# Binding the Acetobacter Host Attachment Protein: An Aspartate and Its Neighbours

One aspartate stands out on this target, the host attachment protein from Acetobacter: a negative charge on a helix, with an arginine and two tyrosines of the binder gathered around it. The binder is a small protein of five helices. Every structure and every verdict on binding below is computed, not measured at the bench, so whether any of these designs really binds is unknown.

Target sequence: MPNSFDGQVIYIVADGGKARILQHKDGHMHEVSHFAAAEIAGSSDNGRGDFSVADHHKQEFGKRVATWMNDQLHGGSKPDGFVLAAPAKVLHVIREHLAKPTQAKLIKSIDKDLINIPVADLVSHFDIPETGWKTA

Starting binder sequence: GPLTAEELRRERDRLLLEVLERLARDPRLSPKVREFGRKYARTLNDPEVYFVFEALERNPEVARWLKEMPGYEERRRRIEEAYRRLGYIQ

Predicted complex (target, then binder):
Amino acid sequence: MPNSFDGQVIYIVADGGKARILQHKDGHMHEVSHFAAAEIAGSSDNGRGDFSVADHHKQEFGKRVATWMNDQLHGGSKPDGFVLAAPAKVLHVIREHLAKPTQAKLIKSIDKDLINIPVADLVSHFDIPETGWKTA
Amino acid sequence: GPLTAEELRRERDRLLLEVLERLARDPRLSPKVREFGRKYARTLNDPEVYFVFEALERNPEVARWLKEMPGYEERRRRIEEAYRRLGYIQ
Repeated sequence: MPNSFDGQVIYIVADGGKARILQHKDGHMHEVSHFAAAEIAGSSDNGRGDFSVADHHKQEFGKRVATWMNDQLHGGSKPDGFVLAAPAKVLHVIREHLAKPTQAKLIKSIDKDLINIPVADLVSHFDIPETGWKTA
Repeated sequence: GPLTAEELRRERDRLLLEVLERLARDPRLSPKVREFGRKYARTLNDPEVYFVFEALERNPEVARWLKEMPGYEERRRRIEEAYRRLGYIQ
């Protein structure tokens, strides 16, 4: 049974407006990409802030993170799994919008806001097994 | 025929770049829309593509402008159908 470790598992740290994409290799975490919500000033809402508008933006961001994760399963180098850390509301939205094959590859969900944790300190938050993750 | 995943990525990226370049150069559009076009036409990366389409279509000025772009609606519909067929969105 193959263990998936170092470069075959995608680590995602997200909040309601930013995401960091990372890989773990040889005991070290490496950030390979990051992105944030895109917006043109004066888009829908006209900058009038209320609570329902802010929640809608967080829901839309979470849906796009999920869409990106779903797309990763159609590339030439498919991940063996995902590890996802996000605050509860964002985590729920992402998980709700994962396709079934992507849900099957979600190894671990961590209900924590880790977006500002330095890369060097992130590895301990994931509790990565020394033998690697066991994936299908 | 339906787009493969590889064809989807190429057509998605090509359409988005065509839109962003046109936005950047159209004097009828507001300065902020042109600035957005310039920014993302030069530095678009794969994760951002999922947010840039949404931002463009959510902006009322750009949404109206896109209705006038020849072929945009048909190409965007084809991409979205491929997303659903491939399971990227529900």

That aspartate is D71 of the target. In the starting model, binder R9 forms a salt bridge with it, and binder Y50 and Y88 each hydrogen-bond to it. Nearby, binder helices 2 and 3 cover the target's A38–A41 loop, and binder E54 pairs with target R64. Each mutant below is compared with the parent sequence, meaning the best design so far.

## The A38–A41 loop and the F35–W68 patch

True or false: compared with the parent sequence, K32H, F36Y, P47K and E48K together change binding to the target very little?

Result: False; binding is predicted to deteriorate, and the parent sequence stays. In the parent, binder K32 rests on target A41, F36 covers A38, E39 and I40, P47 sits against F35 and W68, and E48 only grazes F35. The mutant's contacts cannot be modelled reliably. One plausible factor is the charge K47 brings to an aromatic patch, but the four mutations are not separated.

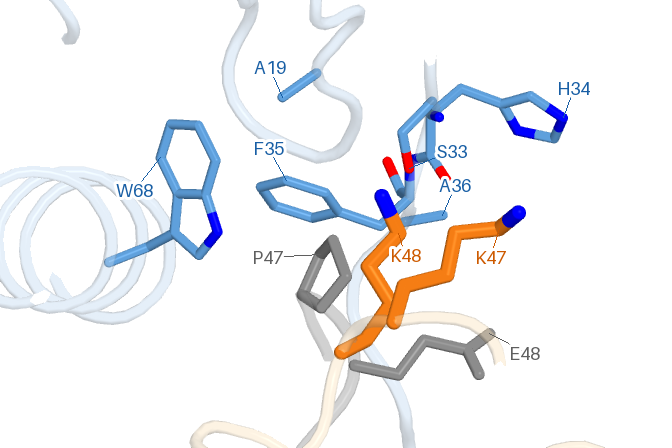
Binder mutations P47K and E48K laid onto the parent pose, near target F35, A36 and W68 (old side chains gray, new ones orange, target blue). Here and below, any dashes link polar atoms that lie close in one sampled model; the text counts only contacts that most of the models share.

Sorry for my English, but I want to ask: after K32W, P47M, R58Q and P60L, is the binding to the target going down?

Result: Yes, it is predicted to go down, so none of the four is kept. Binder K32 and P47 have the contacts just described, R58 lies against target S44, and P60 comes only lightly near G42 and S44. No trustworthy arrangement emerges for the replacements, and the old contacts alone do not explain the loss.

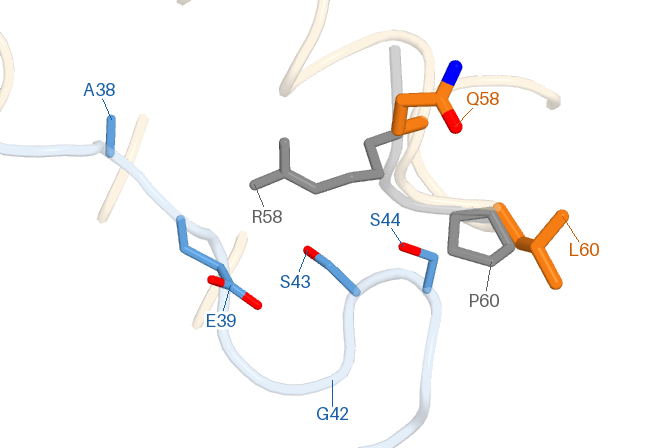
Binder mutations R58Q and P60L laid onto the parent pose, near target G42, S43 and S44.

## From I40 to E96 and D71

Does the pair N59H and Q90F make this binder stickier to the target?

Result: No, less sticky by prediction; the parent sequence is unchanged. Binder N59, in a loop, packs against target I40, while the side chain of Q90, at the chain's end, hydrogen-bonds to the backbone of E96. Phenylalanine has no side-chain group for such a bond, which may contribute. The new contacts are uncertain, and the pair was not split.

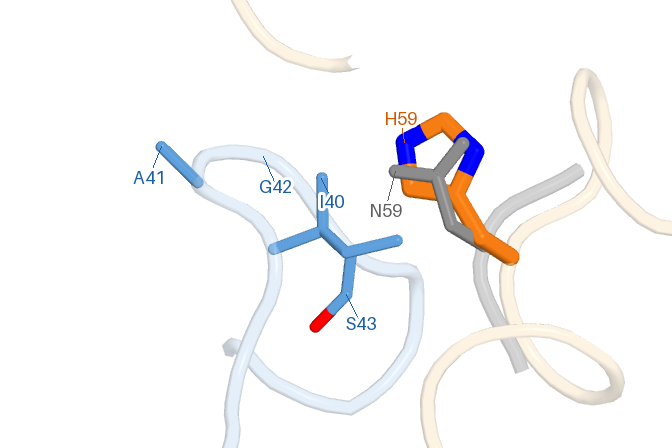
Binder mutation N59H near target I40, A41, G42 and S43.

True or false: R9Q with R58D leaves binding about where the parent sequence has it?

Result: False; the model expects weaker binding, and both arginines stay. Binder R9, on helix 1, makes a salt bridge with target D71 and also hydrogen-bonds to its backbone; R58, on helix 3, packs against S44. Glutamine is neutral and cannot keep the salt bridge, a likely part of the cost. How the mutant would sit is unclear, and R58D may contribute too.

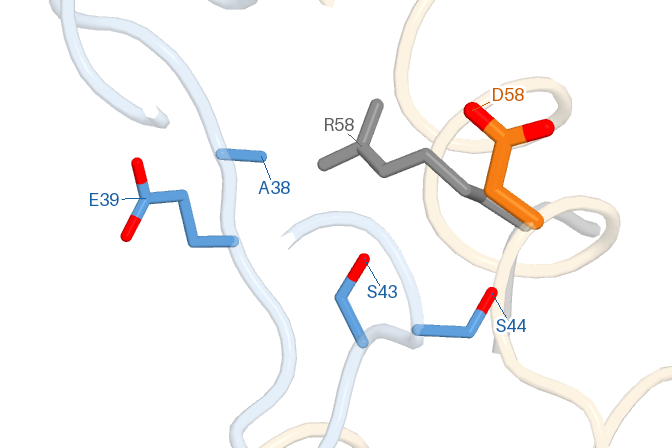
Binder mutation R58D near target A38, E39, S43 and S44.

## Helix 3 over A38 and I40

Sorry, a simple question: with A55V as the only mutation, does binding to the target go down?

Result: Yes, a decline is predicted, and A55 remains. This small binder residue sits in the middle of helix 3, directly against target A38. Valine is bulkier, so crowding is a reasonable inference, although no dependable pose shows it. Because A55V is alone here, the predicted loss belongs to this mutation.

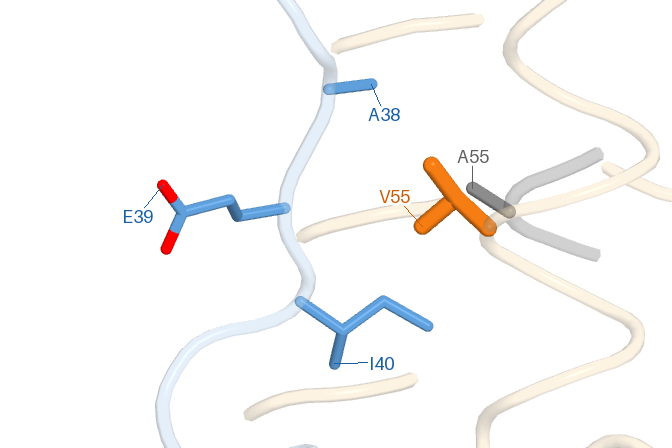
Binder mutation A55V near target A38, E39 and I40.

Does L56P make this binder stickier to the target?

Result: No, it is predicted to be less sticky, and L56 is retained. Binder L56 has only a slight contact with target I40, so little is at stake in direct contact. The likelier problem is the helix itself: proline lacks the backbone hydrogen that helices use for bonding. That remains an inference, since the mutant's interface is not confidently resolved.

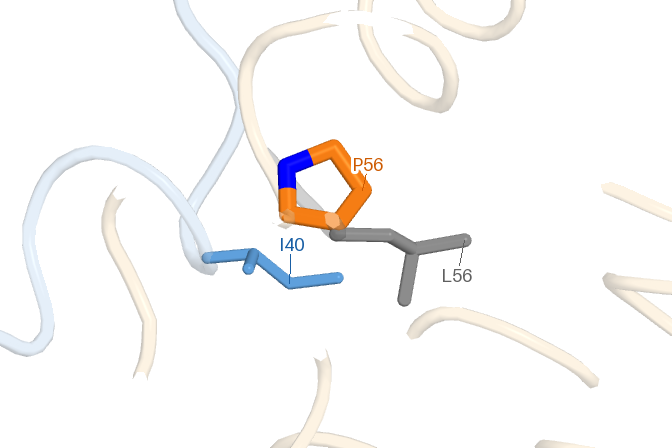
Binder mutation L56P near target I40.

## The outer contacts and the D71 cluster

True or false: A5G, R12L, D46N and P60N, made together, barely alter binding?

Result: False; binding is predicted to worsen, and the parent sequence carries on. Binder A5 lightly touches target H74 and P60 skims G42 and S44, while R12 and D46 have no lasting contact with the target. With so little contact to lose and no reliable view of the mutant, the structures do not explain the drop.

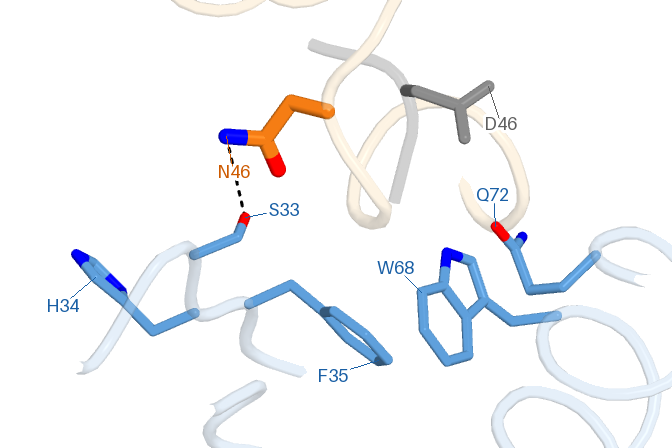
Binder mutation D46N near target H34, F35, W68 and Q72.

Sorry for my English again: after R9W, F36Y, L56F and Y88F, is the binding going down?

Result: Yes, predicted binding falls, and all four mutations are dropped. Binder R9 and Y88 both serve target D71, and Y88 also packs on H74 and bonds to N70 through its backbone. Tryptophan lacks arginine's positive charge and phenylalanine lacks tyrosine's hydroxyl, so D71 may be left poorly satisfied. F36 and L56 change as well, and the new contacts are not settled, so blame stays shared.

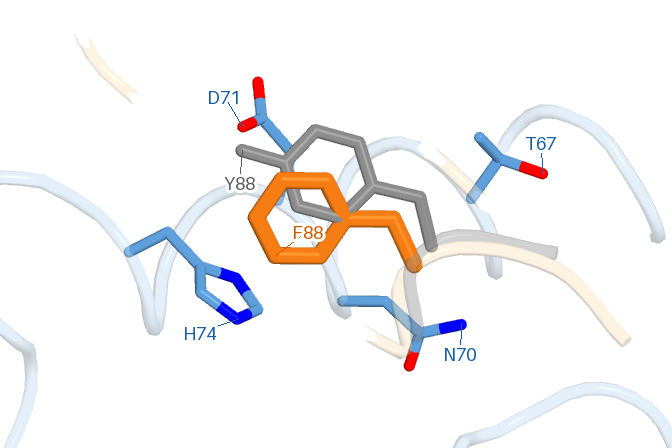
Binder mutation Y88F laid onto the parent pose, near target T67, N70, D71 and H74.

## The E60–R64 helix and the G42–S44 loop

Does the set Y40R, E54V, R58K and N59H make a stickier binder?

Result: No, the prediction is less sticky, and the parent sequence holds. Binder E54 is near two opposite charges on the target: it forms a salt bridge with R64 but also lies close to the like-charged E60. Valine gives up that salt bridge, a possible cost. Y40 on A38, R58 on S44 and N59 on I40 are altered too, with no clear replacement contacts.

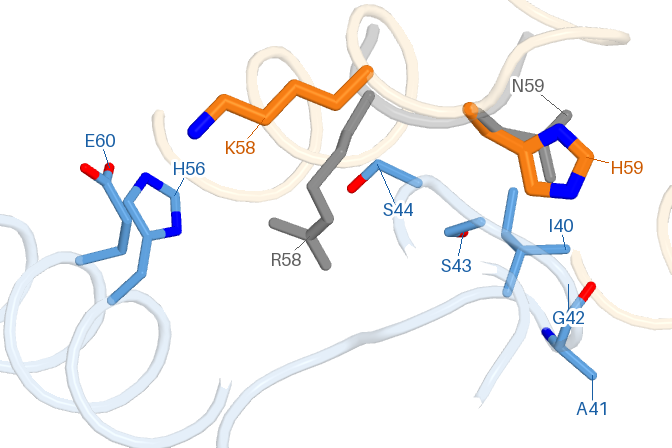
Binder mutations R58K and N59H laid onto the parent pose, near target I40, S43, S44 and E60.

True or false: A5K plus P60I makes almost no difference to binding?

Result: False; binding is predicted to deteriorate, and A5 and P60 stay. Both binder residues have only faint contacts in the parent, A5 with target H74 and P60 with G42 and S44. The mutant's placement is uncertain, and nothing in those contacts says why the pair does worse.

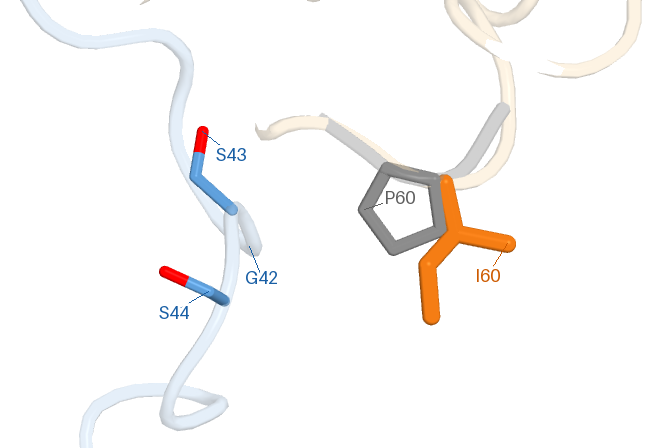
Binder mutation P60I laid onto the parent pose, near target G42, S43 and S44.

May I ask, with apologies for my English: do Y40F, E54D, N59Y and P60T bring the binding down?

Result: Yes, the computed binding goes down, and none is carried forward. Two of the swaps are mild: F40 keeps an aromatic ring over target A38, and D54 keeps the negative charge facing R64. N59Y puts a much larger side chain beside I40, which may be hard to fit. No firm pose tests that idea, and the mutations are not tried separately.

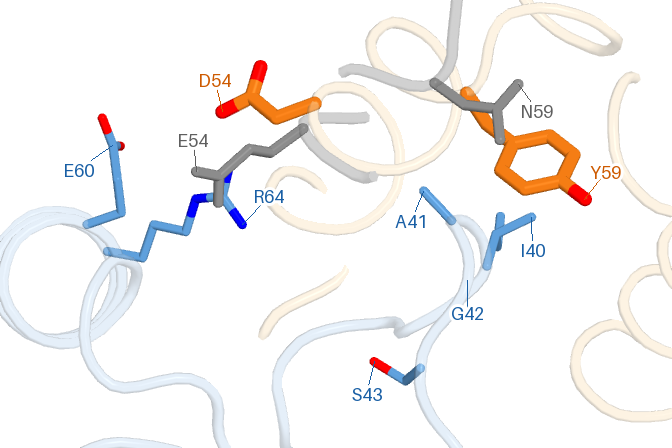
Binder mutations N59Y and E54D near target I40, S43, E60 and R64.

## The N70–H74 helix face

Does Y88W make this binder stickier to the target?

Result: Yes, stickier by prediction, and W88 joins the parent sequence. Y88 bonds to target N70 through its backbone, hydrogen-bonds to D71, and packs on D71 and H74. W88 keeps the N70 bond, extends its packing to N70, and trades the D71 hydrogen bond for one to H74. The larger aromatic surface probably helps. Elsewhere, binder N59 gains a hydrogen bond to S43, while L86 loses its backbone bond to H74.

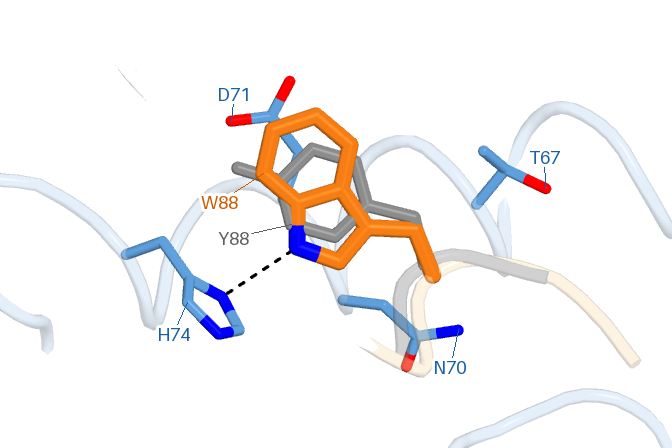
Binder mutation Y88W near target T67, N70, D71 and H74.

True or false: W88F leaves binding to the target nearly the same?

Result: False; binding is predicted to deteriorate, and W88 stays. F88 still bonds to target N70 through its backbone and still packs on N70, D71 and H74, but the hydrogen bond to H74 disappears. Phenylalanine has no polar side-chain group to make it, a likely reason. Binder Q90 also loses its bond to the E96 backbone, while R9 gains packing on H74 and L86 regains its backbone bond there.

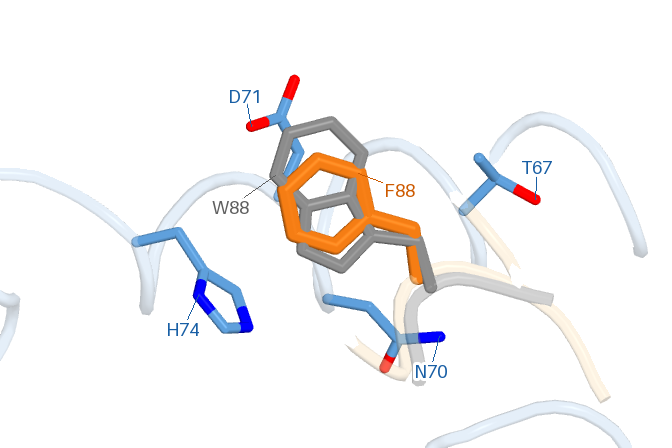
Binder mutation W88F near target T67, N70, D71 and H74.

Sorry for my English, but after R38F, F51E, R58D and W88F, does the binding go down?

Result: Yes, and the predicted fall is large, so the parent sequence remains. Binder F51 packs on target F35, F61 and R64, R58 hydrogen-bonds to H56, and R38 has no steady contact. A charged E51 beside two aromatic residues is a plausible burden. Still, the mutant's interface is unresolved, and W88F alone is already predicted to be harmful.

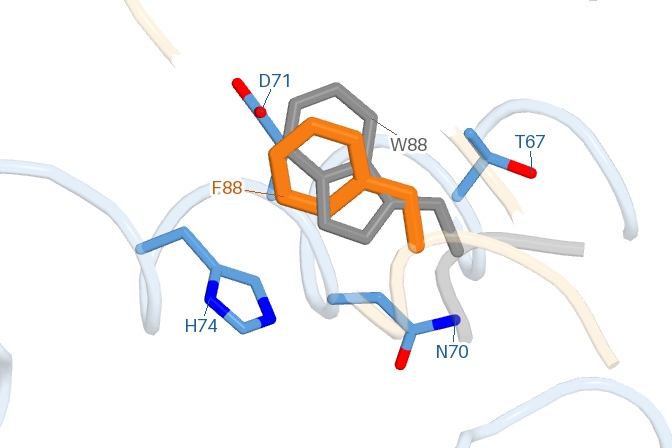
Binder mutation W88F near target T67, N70, D71 and H74.

## R64 and the F35–A38 stretch

Does F53Q with L86G make the binder stickier?

Result: No, far less sticky by prediction, and both mutations are set aside. In the parent, binder F53 scarcely reaches target R64, and L86 is only marginally in contact with H74. Contacts this small do not account for so large a loss, and the model gives no dependable picture of the new ones.

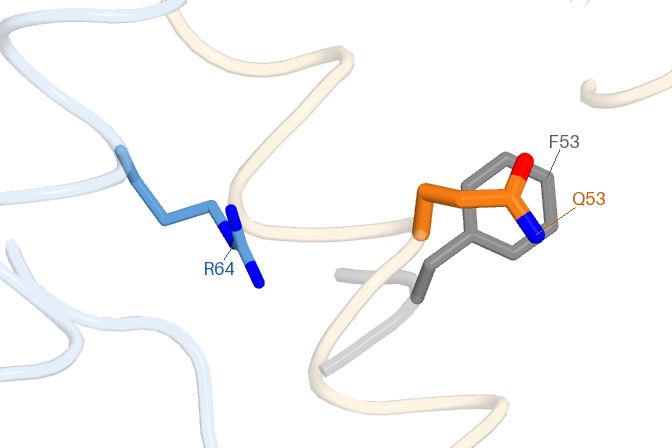
Binder mutation F53Q near target R64.

True or false: F51S together with E54D changes binding to the target very little?

Result: False; binding is predicted to improve greatly, and both mutations enter the parent sequence. S51 gives up the packing on target F35, F61 and R64, and its side chain hydrogen-bonds to the backbone of A38. D54 stays close to the like-charged E60 but now packs on R64 and forms a salt bridge with it. Binder Y50 also packs on R64, and the R58 side chain bonds to the A38 backbone. A small polar residue at 51 may suit this spot, but the two mutations are not separated.

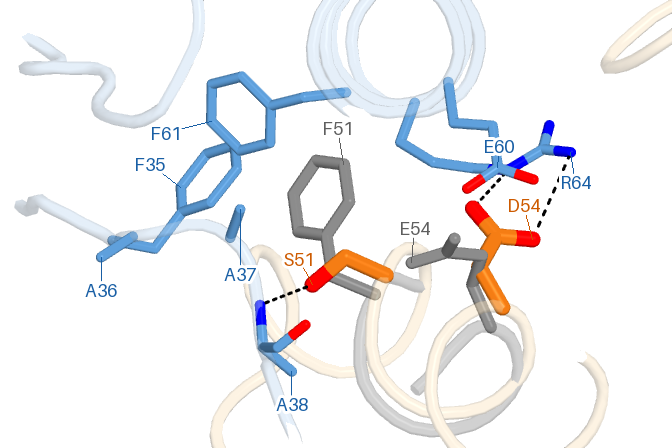
Binder mutations F51S and E54D near target F35, A38, E60, F61 and R64.

## N70–H74 again, with the H34–A36 strand

Sorry to ask it so plainly: does W88Y, made alone, bring the binding down?

Result: Yes, far down by prediction, so W88 stays for now. Y88 regains a hydrogen bond to target D71 but loses the one to H74, the packing on N70 and the backbone bond to T67. Binder R9 loses a bond to the H74 backbone, and Q90 its packing on H97. Tyrosine's smaller aromatic surface may be part of the cause.

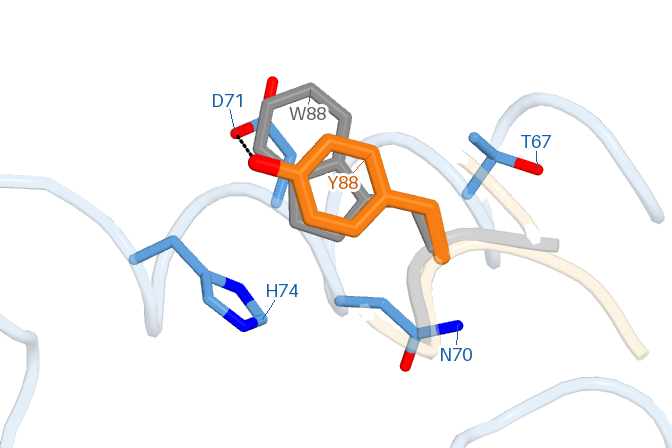
Binder mutation W88Y near target T67, N70, D71 and H74.

Does the combination D46N, P47I, V49P and W88Y make this binder stickier to the target?

Result: Yes, stickier by prediction, and all four mutations are carried forward. N46 packs on target H34 and shares a backbone hydrogen bond with A36, where D46 had been near the like-charged D71; losing that charge may help. I47 moves from F35 and W68 to A38, and V49P has no steady contact either way. Y88 now keeps its backbone bonds to T67 and N70, its packing on N70, D71 and H74, and a hydrogen bond to D71. Neighbouring E48 bonds to the A36 backbone through its own and packs on R64, and S51 reaches A37. In exchange, R9 loses its bond to the D71 backbone, and Y50 its packing on T67 and W68. W88Y alone did much worse, so its companions matter, though which one is unknown.

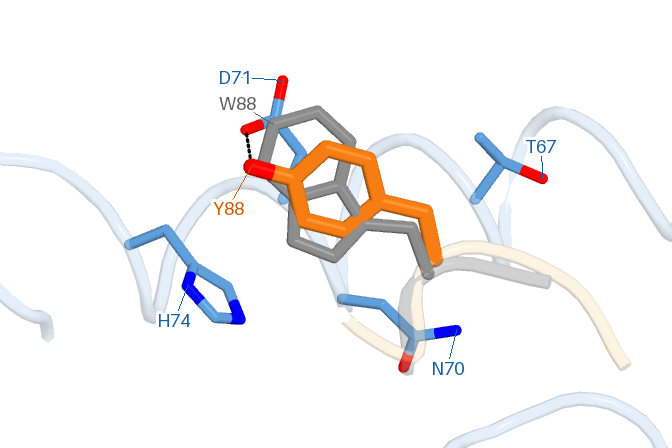
Binder mutation W88Y near target T67, N70, D71 and H74.

This last mutant is the overall best, predicted to bind far better than the starting design. It differs from the start by D46N, P47I, V49P, F51S and E54D; position 88 is tyrosine again.

Final binder sequence: GPLTAEELRRERDRLLLEVLERLARDPRLSPKVREFGRKYARTLNNIEPYSVFDALERNPEVARWLKEMPGYEERRRRIEEAYRRLGYIQ

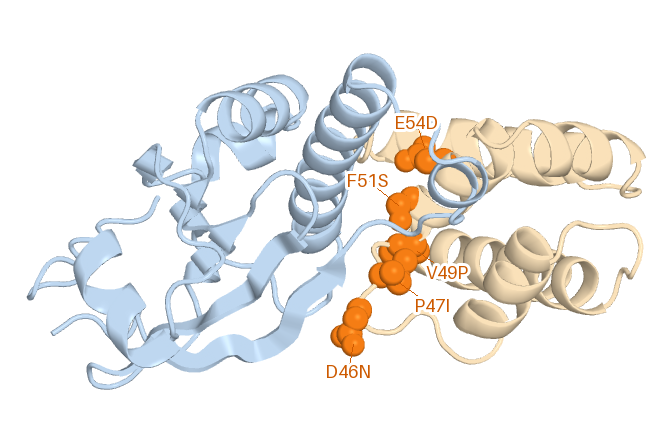
The whole final complex, target pale blue and binder pale orange, with the side chains that differ from the start as orange spheres.

## What this target wants from a binder

At D71 and its helix, the predictions favor a positive charge at binder position 9 and an aromatic residue with a polar group at 88. Tyrosine or tryptophan can serve at 88, depending on the surroundings; phenylalanine does worse each time, once as a lone mutation. Around R64, they favor an acid at 54, with aspartate beside a small polar serine at 51. Against A38, they favor alanine at 55 over valine, and aromatic residues at 36 and 40, although the alternatives there were tried only in groups.

Along H34–A38, asparagine at 46, isoleucine at 47 and glutamate at 48 look favorable together, while lysine or methionine at 47 appeared only in weaker combinations. At the edges, asparagine at 59 and glutamine at 90 are best left alone, with the same caution about grouped mutations. What to avoid is proline at 56 within helix 3, and, more tentatively, losing the charges that answer D71 and R64.